The target is an archaeal protein of the DUF5611 family, or possibly one domain of it. Its binding site spans helices, strands and the loops between them, and the binder is a nanobody. Every structure and outcome here is a computed prediction, untested by experiment.

Target sequence: MKFDIKRGHGSSLEGDGLRKLMQDILGPVKEKDDGTLVTSFGATTQFEVKMLSKTVLSVVSESDKKASPEAMGESSKKYNKFMEAATGFNSKERTKRLKKKAKDGKL

Starting nanobody: EVQLVESGGGLVQAGGSLGLSCSASGLIFSYSDMGWYRQAPGKQREFVARISNDGKTYYADTVKGRFTISRDNAKNTVYLQMNSLKPEDTAVYYCSSDLEFFDFYWGQGTLVTVSS

The two are predicted to dock like this:
């Protein structure tokens, strides 16, 4: 899924910026050959992040389909903290932007 | 604002059936996984069932074969058909939602009481 990055915010993620942010908020990070960063946390068994441009973040996630409420809560808390720090948008604004993309067939 | 509203709870005799529904608003329903959890008195909330946005279903072992989760994307509604109910199915049932494993939401719950 592709998320907007607030204009002017993307420079903070360049170089090692995205990797360090993921390590600080989510946990240990591995890097795939194509530069995609991978971690796990709570109910989230695989969390893949790649900066596609200064304004577009790619996120792909897999989770435990039968996760406990505690694991889901950890995933939600860490995910929202990371995504606000990475994109510059809070959960409400990210959802609004995704709804518009979904209506326009651009997800 | 995301809202999940459960309905259909009530009192039912063991061996009976009950259908729950959950109306969702404020989320991208067709992209969301929907689910049901339950909390019995004095116990932790536990997983019951999940239906992914592509229609795949997942069940706790304790309800498999008795409960059926389904969704109607046109009505933004998820359902739980509960058959062959047992007293140990007595709980508050909560609707859950997440957008592709992001942004988890809970409903307020609906009480199901199964009498012996």
């Amino acid at each position: 899924m592709k998320f907007d990055i607030k204009r002017g915010h993307g420079s903070s993620l360049e170089g090692d910026g995205l990797r360090k942010l993921m390590q600080d908020i989510l946990g240990p990070v591995k890097e795939k050959d194509d530069g995609t960063l991978v971690t796990s946390f709570g109910a989230t068994t695989q969390f893949e992040v790649k900066m596609l441009s200064k304004t577009v973040l790619s996120v792909v996630s897999e989770s435990d389909k039968k996760a406990s409420p505690e694991a889901m809560g950890e995933s939600s808390k860490k995910y929202n903290k990371f995504m606000e720090a990475a994109t510059g948008f809070n959960s409400k604004e990210r959802t609004k932007r995704l709804k518009k993309k979904a209506k326009d067939g651009k997800l | 604002e995301v809202q999940l509203v459960e309905s259909g709870g009530g009192l039912v005799q063991a061996g009976g059936s009950l259908g729950l529904s959950c109306s969702a608003s404020g989320l991208i329903f067709s992209y969301s996984d929907m689910g049901w959890y339950r909390q019995a008195p004095g116990k932790q909330r536990e997983f019951v069932a999940r239906i992914s946005n592509d229609g795949k279903t997942y069940y706790a072992d304790t309800v498999k074969g008795r409960f059926t989760i389904s969704r109607d994307n046109a009505k933004n509604t998820v359902y739980l058909q509960m058959n062959s109910l047992k007293p140990e199915d007595t709980a508050v049932y909560y609707c859950s939602s997440d957008l592709e494993f992001f942004d988890f939401y809970w409903g307020q719950g609906t009480l199901v009481t199964v009498s012996s």

Numbering runs sequentially along each chain rather than following an antibody scheme. All edits are in the binder, and each design is made from, and compared with, the best design so far, initially the starting nanobody.

## Design 1

Is the p.Phe101Leu/p.Phe102Met variant predicted to be a poorer binder?

Result: No, about equivalent, so it is not kept. In CDR3, Phe101 lies against the target's Ser61, Ser63 and Lys65, whereas leucine only grazes Thr44 and Tyr79. Met102 retains the target's Tyr79 but loses Phe3, Val59 and Ser61. Neither ring seems essential.

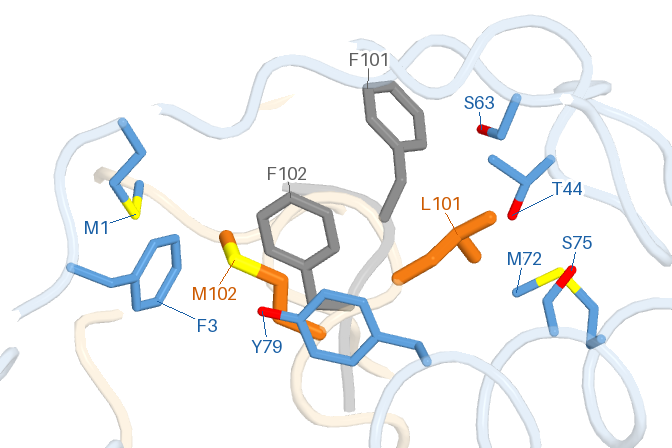
p.Phe101Leu/p.Phe102Met near the target's Phe3, Ser63 and Tyr79, with old side chains gray, new ones orange and target residues blue. Only one of the repeated predictions is pictured each time, with dashes for its possible hydrogen bonds; only those that persist from model to model count as bonds in the text.

## Design 2

Would p.Ile28Arg/p.Phe102Trp help or hurt the modelled interaction?

Result: Hurt, badly. In CDR1, Ile28 touches the target's Leu98, Lys99 and Ala102; arginine keeps only the like-charged Lys99. Trp102 retains just the target's Tyr79. Charge repulsion or the larger ring could be responsible.

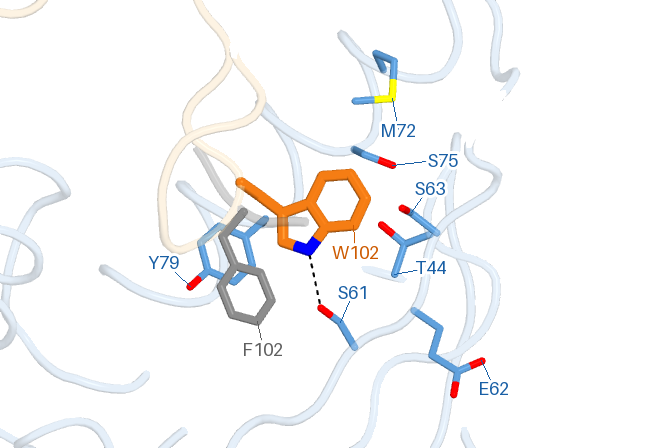
p.Phe102Trp beside the target's Ser61, Met72 and Tyr79.

## Design 3

If we make p.Asp33Arg/p.Glu100Arg/p.Asp103Thr, do we lose predicted affinity?

Result: Yes, it falls steeply, and no reliable complex emerges. Originally, Asp33 in CDR1 skims the target's Lys65, Glu100 touches Met1, and Asp103 hydrogen-bonds to Asn80 and Ser91. Trading three acids for two arginines and a threonine may suit this lysine-bearing site poorly.

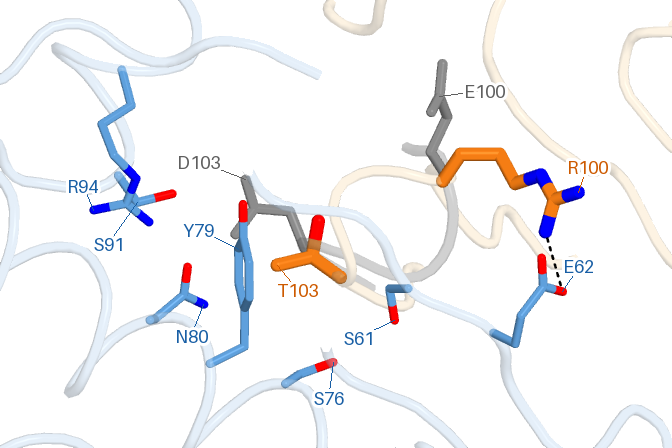
p.Glu100Arg/p.Asp103Thr with the target's Ser61, Asn80 and Ser91.

## Design 4

Would ordering p.Tyr58Gln/p.Phe101Lys/p.Phe104Val be expected to give me a better binder?

Result: No, a far worse one, with no dependable placement. Three rings disappear together: Tyr58 in CDR2 and Phe101, both against the target's Lys65, and Phe104, against Met72, Ser75 and Ser76. Their separate costs are unknown.

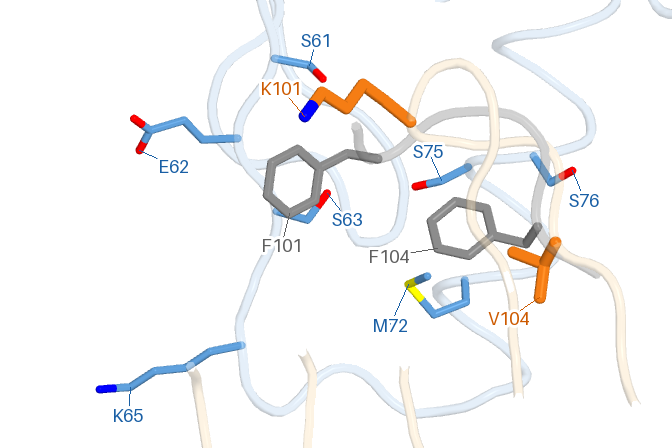
p.Phe101Lys/p.Phe104Val near the target's Ser61, Lys65 and Met72.

## Design 5

True or false: with p.Ile28Val/p.Phe101Asn, the nanobody is predicted to bind less well.

Result: False; it binds about as well in the model, and is not kept. The shorter Val28 reaches only the target's Lys99. Asn101 gives up the target's Ser63 and Lys65 but hydrogen-bonds with Ser61, which may compensate for the lost packing.

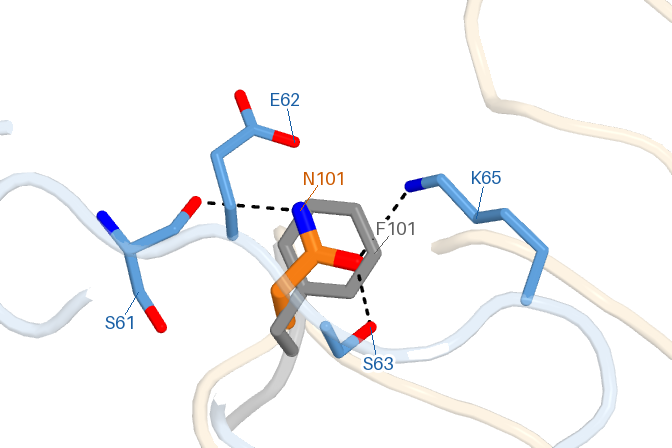
p.Phe101Asn beside the target's Ser61, Ser63 and Lys65.

## Design 6

Is p.Ser52Leu/p.Phe101Met/p.Asp103Asn a predicted gain of affinity?

Result: No, affinity is about unchanged, and the starting design stays. Leu52 gives CDR2 a new contact with the target's Lys65, whose backbone now bonds to the binder's Arg50. Met101, however, touches only the target's Ser63, and Asn103 keeps the bond to Ser91 but not Asn80. Gains and losses may cancel.

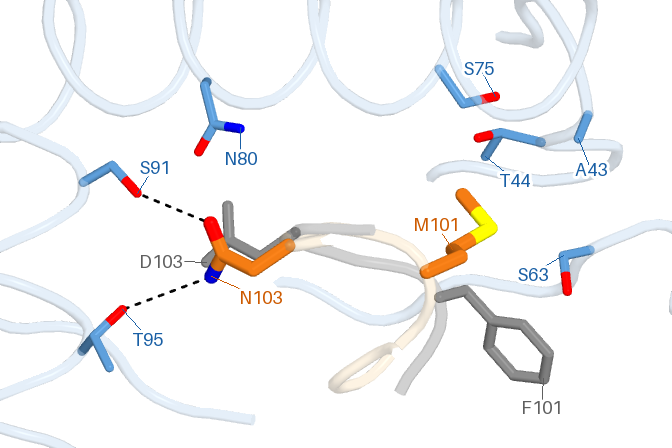
p.Phe101Met/p.Asp103Asn with the target's Ser63, Asn80 and Ser91.

## Design 7

Is the p.Tyr58Ile/p.Phe101Pro/p.Phe102Trp variant predicted to be a poorer binder?

Result: Yes, far poorer, and its position on the target is uncertain. The Tyr58 ring leaves the target's Lys65, proline constrains CDR3, and tryptophan enlarges the side chain facing the target's Phe3, Val59 and Tyr79. Any of these could contribute.

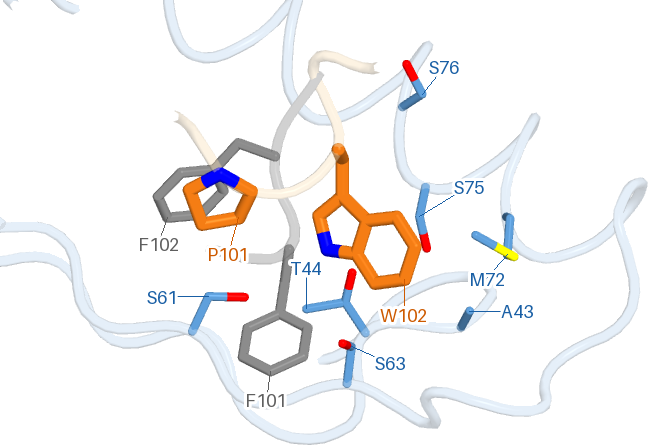
p.Phe101Pro/p.Phe102Trp near the target's Thr44, Ser61 and Ser75.

## Design 8

Would p.Leu27Trp/p.Tyr58Gln/p.Phe102Tyr help or hurt the modelled interaction?

Result: Hurt, severely, leaving no trustworthy complex. Leu27 in CDR1 only brushes the target's Lys99, so tryptophan adds bulk at the margin. Tyr102 adds a hydroxyl to a ring with largely nonpolar neighbours. Tyr58 is again replaced, making it a recurring suspect.

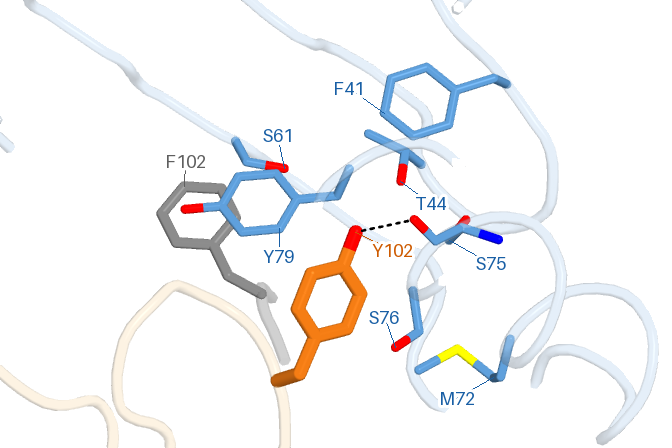
p.Phe102Tyr among the target's Phe41, Ser61 and Tyr79.

## Design 9

If we make p.Tyr58Gln/p.Tyr105Lys, do we lose predicted affinity?

Result: Yes, heavily, and the binder finds no settled position. Tyr105 in CDR3 has only glancing contact with the target's Ser91 and Thr95, while Tyr58 rests on Lys65. Glutamine probably supports the lysine's hydrocarbon stem less well than a flat ring, although Lys105 could also be harmful.

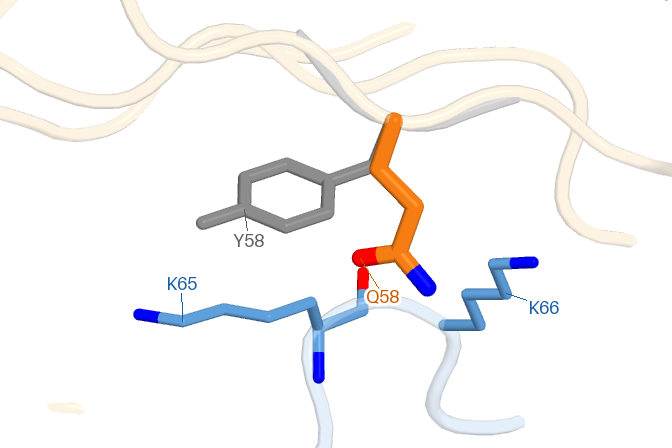
p.Tyr58Gln, laid onto the earlier design's pose, beside the target's Lys65 and Lys66.

## Design 10

Would ordering p.Tyr58Arg/p.Phe104Pro be expected to give me a better binder?

Result: No, a much worse one, again without a reliable complex. Arg58 would put positive charge beside the target's Lys65. Pro104 restricts the backbone and removes the ring covering the target's Met72, Ser75 and Ser76. Both are plausible causes.

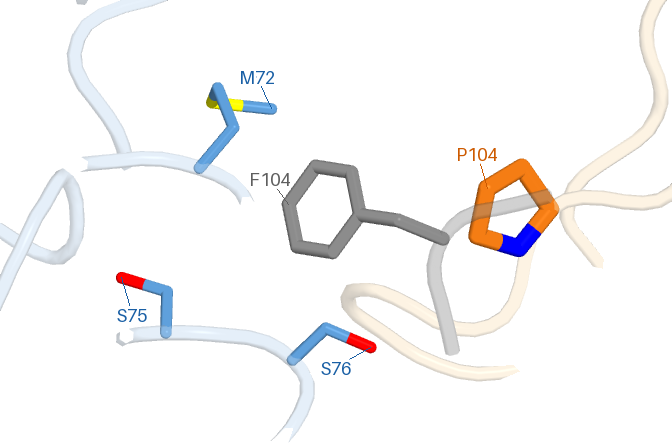
p.Phe104Pro facing the target's Met72, Ser75 and Ser76.

## Design 11

True or false: with p.Asn53Ser/p.Phe101Lys/p.Asp103Asn, the nanobody is predicted to bind less well.

Result: False; predicted binding is about the same, and the edits are dropped. Position 53 in CDR2 makes no lasting contact either way. Lys101 merely grazes the target's Ser61, while Asn103 bonds to Ser76 and Asn80 instead of Asn80 and Ser91. Lysine's tolerance here suggests that Design 4 suffers mainly from its other edits.

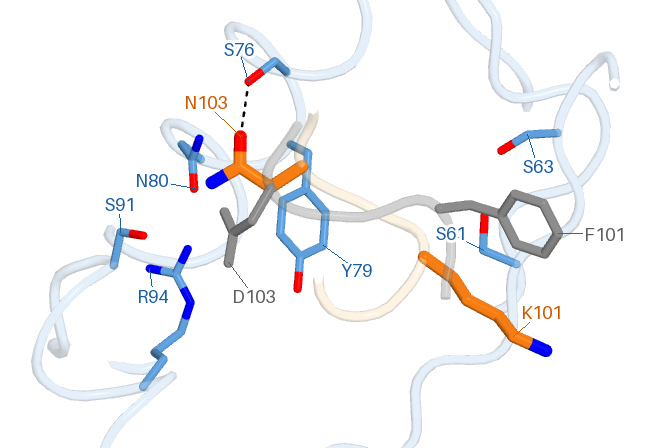
p.Phe101Lys/p.Asp103Asn with the target's Ser61, Ser76 and Asn80.

## Design 12

Is p.Asp103Gln/p.Phe104Tyr a predicted gain of affinity?

Result: Yes, affinity improves, and this becomes the best design so far. The longer, neutral Gln103 keeps the bond to the target's Asn80 but loses Ser91. Tyr104 stays against the target's Met72 and Ser76, losing Ser75. The contacts do not explain the gain, and neither edit can be credited alone.

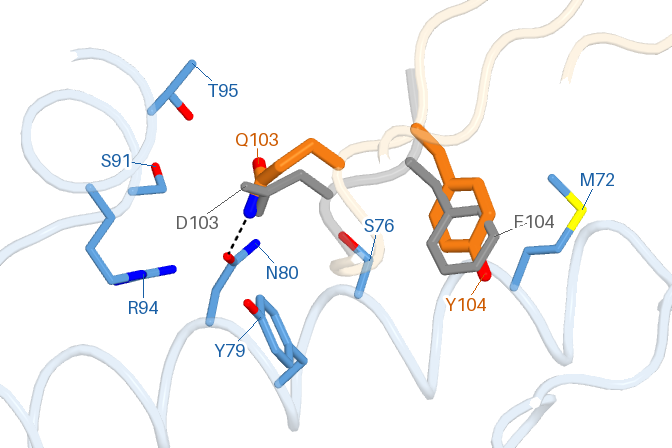
p.Asp103Gln/p.Phe104Tyr beside the target's Met72, Ser76 and Asn80.

## Design 13

Is the p.Tyr59Asn/p.Gln103Pro variant predicted to be a poorer binder?

Result: Yes, poorer. Position 59 in CDR2 bonds to the target's Lys66 through its backbone, and asparagine preserves this. Pro103 only skims the target's Asn80 and Ser91, so losing glutamine's hydrogen bond or stiffening the loop is the likelier cause.

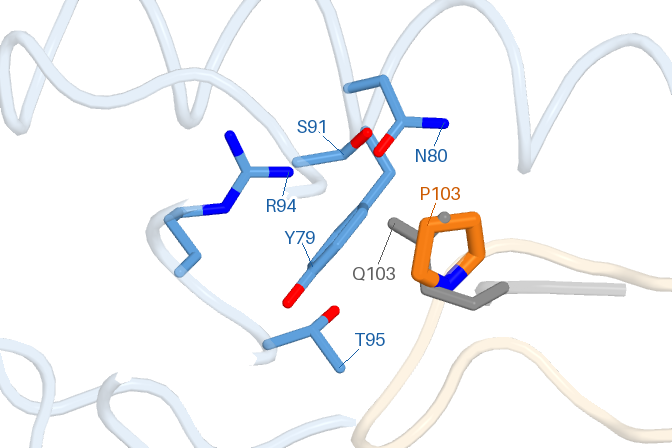
p.Gln103Pro near the target's Tyr79, Asn80 and Ser91.

## Design 14

Would p.Gly26Ser/p.Tyr104Phe help or hurt the modelled interaction?

Result: Hurt. The backbone of Gly26 in CDR1 bonds to the target's Lys99; serine loses that bond, perhaps because it cannot adopt glycine's shape as easily. Phe104 still covers the target's Met72 and bonds to Ser76 through its backbone, but the missing hydroxyl may also matter.

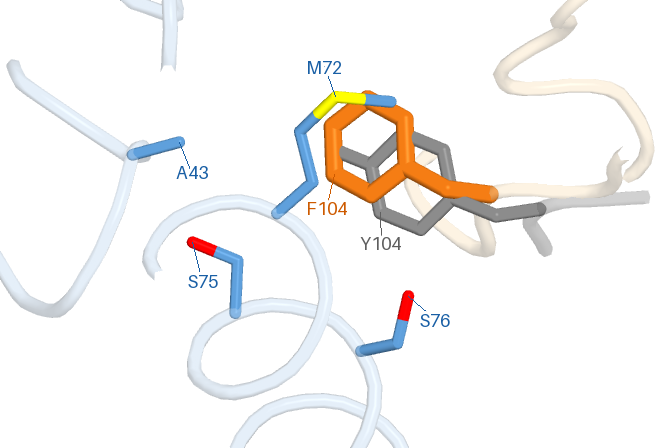
p.Tyr104Phe with the target's Ala43, Met72 and Ser76.

## Design 15

If we make p.Glu100Leu/p.Phe101Gly/p.Phe102Gly, do we lose predicted affinity?

Result: No, we gain it, and all three edits are carried forward. In the design they modify, Glu100 makes no stable contact, Phe101 covers the target's Met1, Phe3, Val59 and Tyr79, and Phe102 lies among Thr44, Ser61, Ser63, Ser75 and Tyr79.

Now Leu100 takes over the target's Met1 and Phe3 and bonds to Ser61 through its backbone. Gly101 forms a backbone bond to the target's Thr44, and Gly102 retains one to Ser76. Gln103 trades its bond to the target's Asn80 for packing on Tyr79. The glycines plausibly let the loop settle closer while leucine supplies the nonpolar contact.

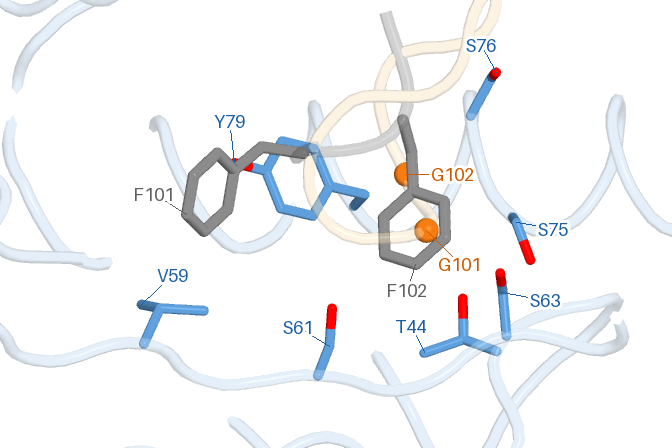
p.Phe101Gly/p.Phe102Gly among the target's Thr44, Ser61, Ser76 and Tyr79.

## Design 16

Would ordering p.Asp33Trp/p.Gly101Arg be expected to give me a better binder?

Result: No, a worse one. Arg101 adds a salt bridge to the target's Glu62 and bonds to Ser61 and Ser63. Trp33, however, gives up aspartate's salt bridge to the target's Lys65, and the binder's Arg50 and Asp98 lose their bonds to Ser63. Those losses, or the added bulk, may outweigh the new contacts.

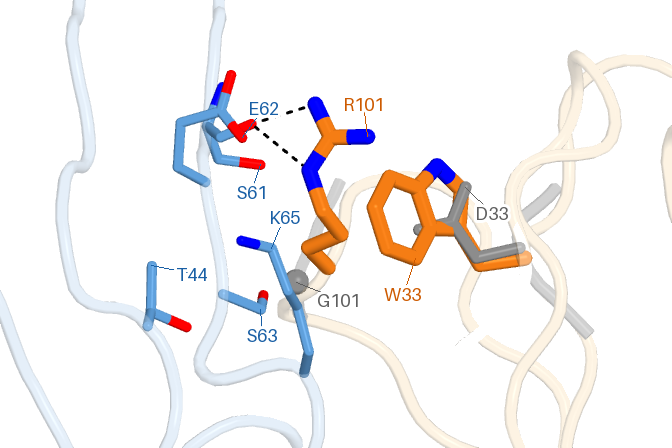
p.Asp33Trp/p.Gly101Arg near the target's Glu62, Ser63 and Lys65.

## Design 17

True or false: with p.Ile28His/p.Tyr31Phe, the nanobody is predicted to bind less well.

Result: True, modelled binding weakens. Ile28 rests on the target's Leu98 and Lys99, whereas the more polar histidine reaches only Ala102. Phe31 keeps the target's Leu107 but loses tyrosine's contact with Met1. Thinner CDR1 packing probably accounts for the decline.

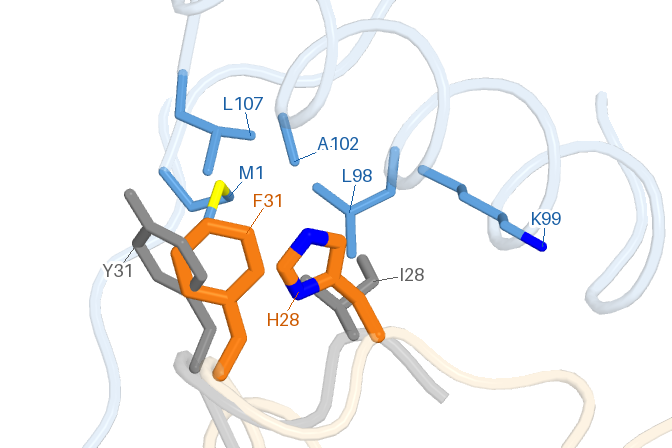
p.Ile28His/p.Tyr31Phe with the target's Met1, Leu98, Lys99 and Leu107.

## Design 18

Is p.Ser52Leu/p.Asp98Ser a predicted gain of affinity?

Result: Yes, affinity improves, and both edits are kept. Ser52 scarcely reaches the target's Lys65, while leucine packs against it. The binder's Arg50 now bonds to that lysine's backbone and no longer sits close to its charge, and Gln103 regains the target's Asn80.

These gains apparently outweigh the loss of bonds from Asp98 in CDR3 and Arg50 to the target's Ser63, and of Asp33's salt bridge. Leu52 also appears in Design 6 without a net gain, so it cannot take sole credit.

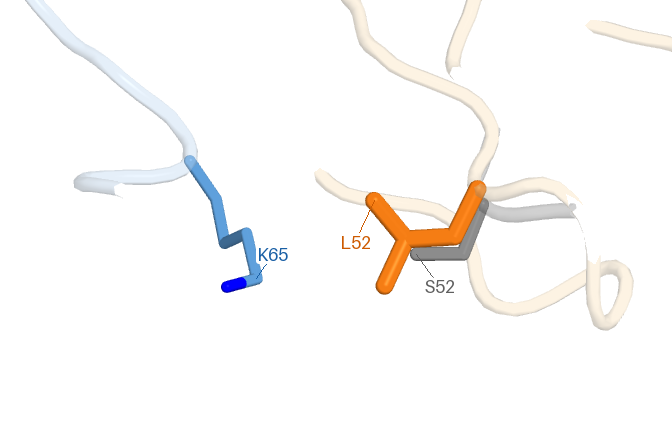
p.Ser52Leu beside the target's Lys65.

## Design 19

Is the p.Gln103Glu/p.Tyr104Phe variant predicted to be a poorer binder?

Result: Yes, poorer. Glu103 exchanges the bond to the target's Asn80 for one to Ser91 and a salt bridge to Arg94. Phe104 keeps tyrosine's contacts with the target's Ala43, Met72, Ser75 and Ser76. The contacts offer no clear explanation, though burying a charge or removing the hydroxyl could be costly.

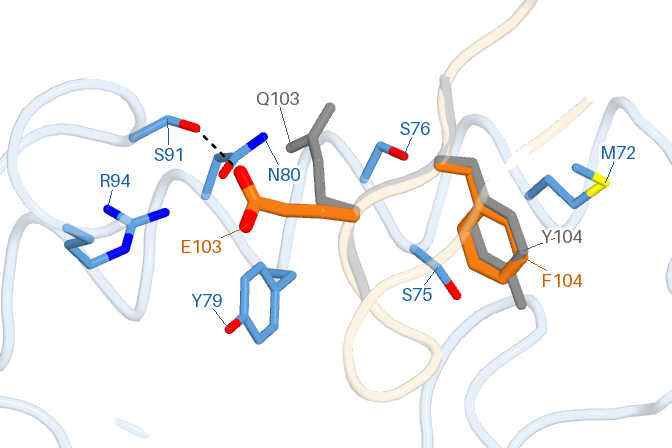
p.Gln103Glu/p.Tyr104Phe with the target's Met72, Asn80, Ser91 and Arg94.

## The best design overall

Design 18 is the best, predicted to bind far better than the starting nanobody, with a confidently modelled interface. It carries p.Ser52Leu/p.Asp98Ser/p.Glu100Leu/p.Phe101Gly/p.Phe102Gly/p.Asp103Gln/p.Phe104Tyr.

Final sequence: EVQLVESGGGLVQAGGSLGLSCSASGLIFSYSDMGWYRQAPGKQREFVARILNDGKTYYADTVKGRFTISRDNAKNTVYLQMNSLKPEDTAVYYCSSSLLGGQYYWGQGTLVTVSS

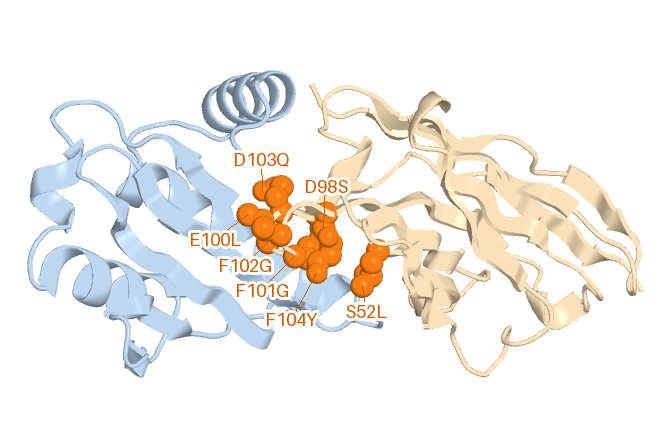
The whole final complex, with the target pale blue, the binder pale orange and side chains that differ from the start as orange spheres.

## What does this target want from a binder?

The predictions favor a CDR3 with a nonpolar side chain at 100, such as leucine, against the target's Met1, Phe3 and Val59, followed by two glycines whose backbones bond to Thr44 and Ser76. They prefer neutral, polar Gln103 at the target's Tyr79 and Asn80, paired with Tyr104 over Ala43, Met72 and Ser75.

Around the target's Lys65, they favor packing from the binder's Tyr58 and Leu52 and a hydrogen bond from Arg50, with serine at 98. In CDR1, they favor keeping Gly26 and Ile28 against the target's Leu98 and Lys99, and Tyr31 against Met1 and Leu107. The binder's framework residues Tyr37, Arg45, Phe47 and Trp106 cover the target's stretch from Lys66 to Met72, but are never varied.

The modelled results argue against replacing the binder's Tyr58, enlarging the ring at 102, putting proline in CDR3, or placing arginine near the target's lysines. Each appears only alongside other edits, so these cautions are inferences. An extra salt bridge is no guarantee of better predicted binding.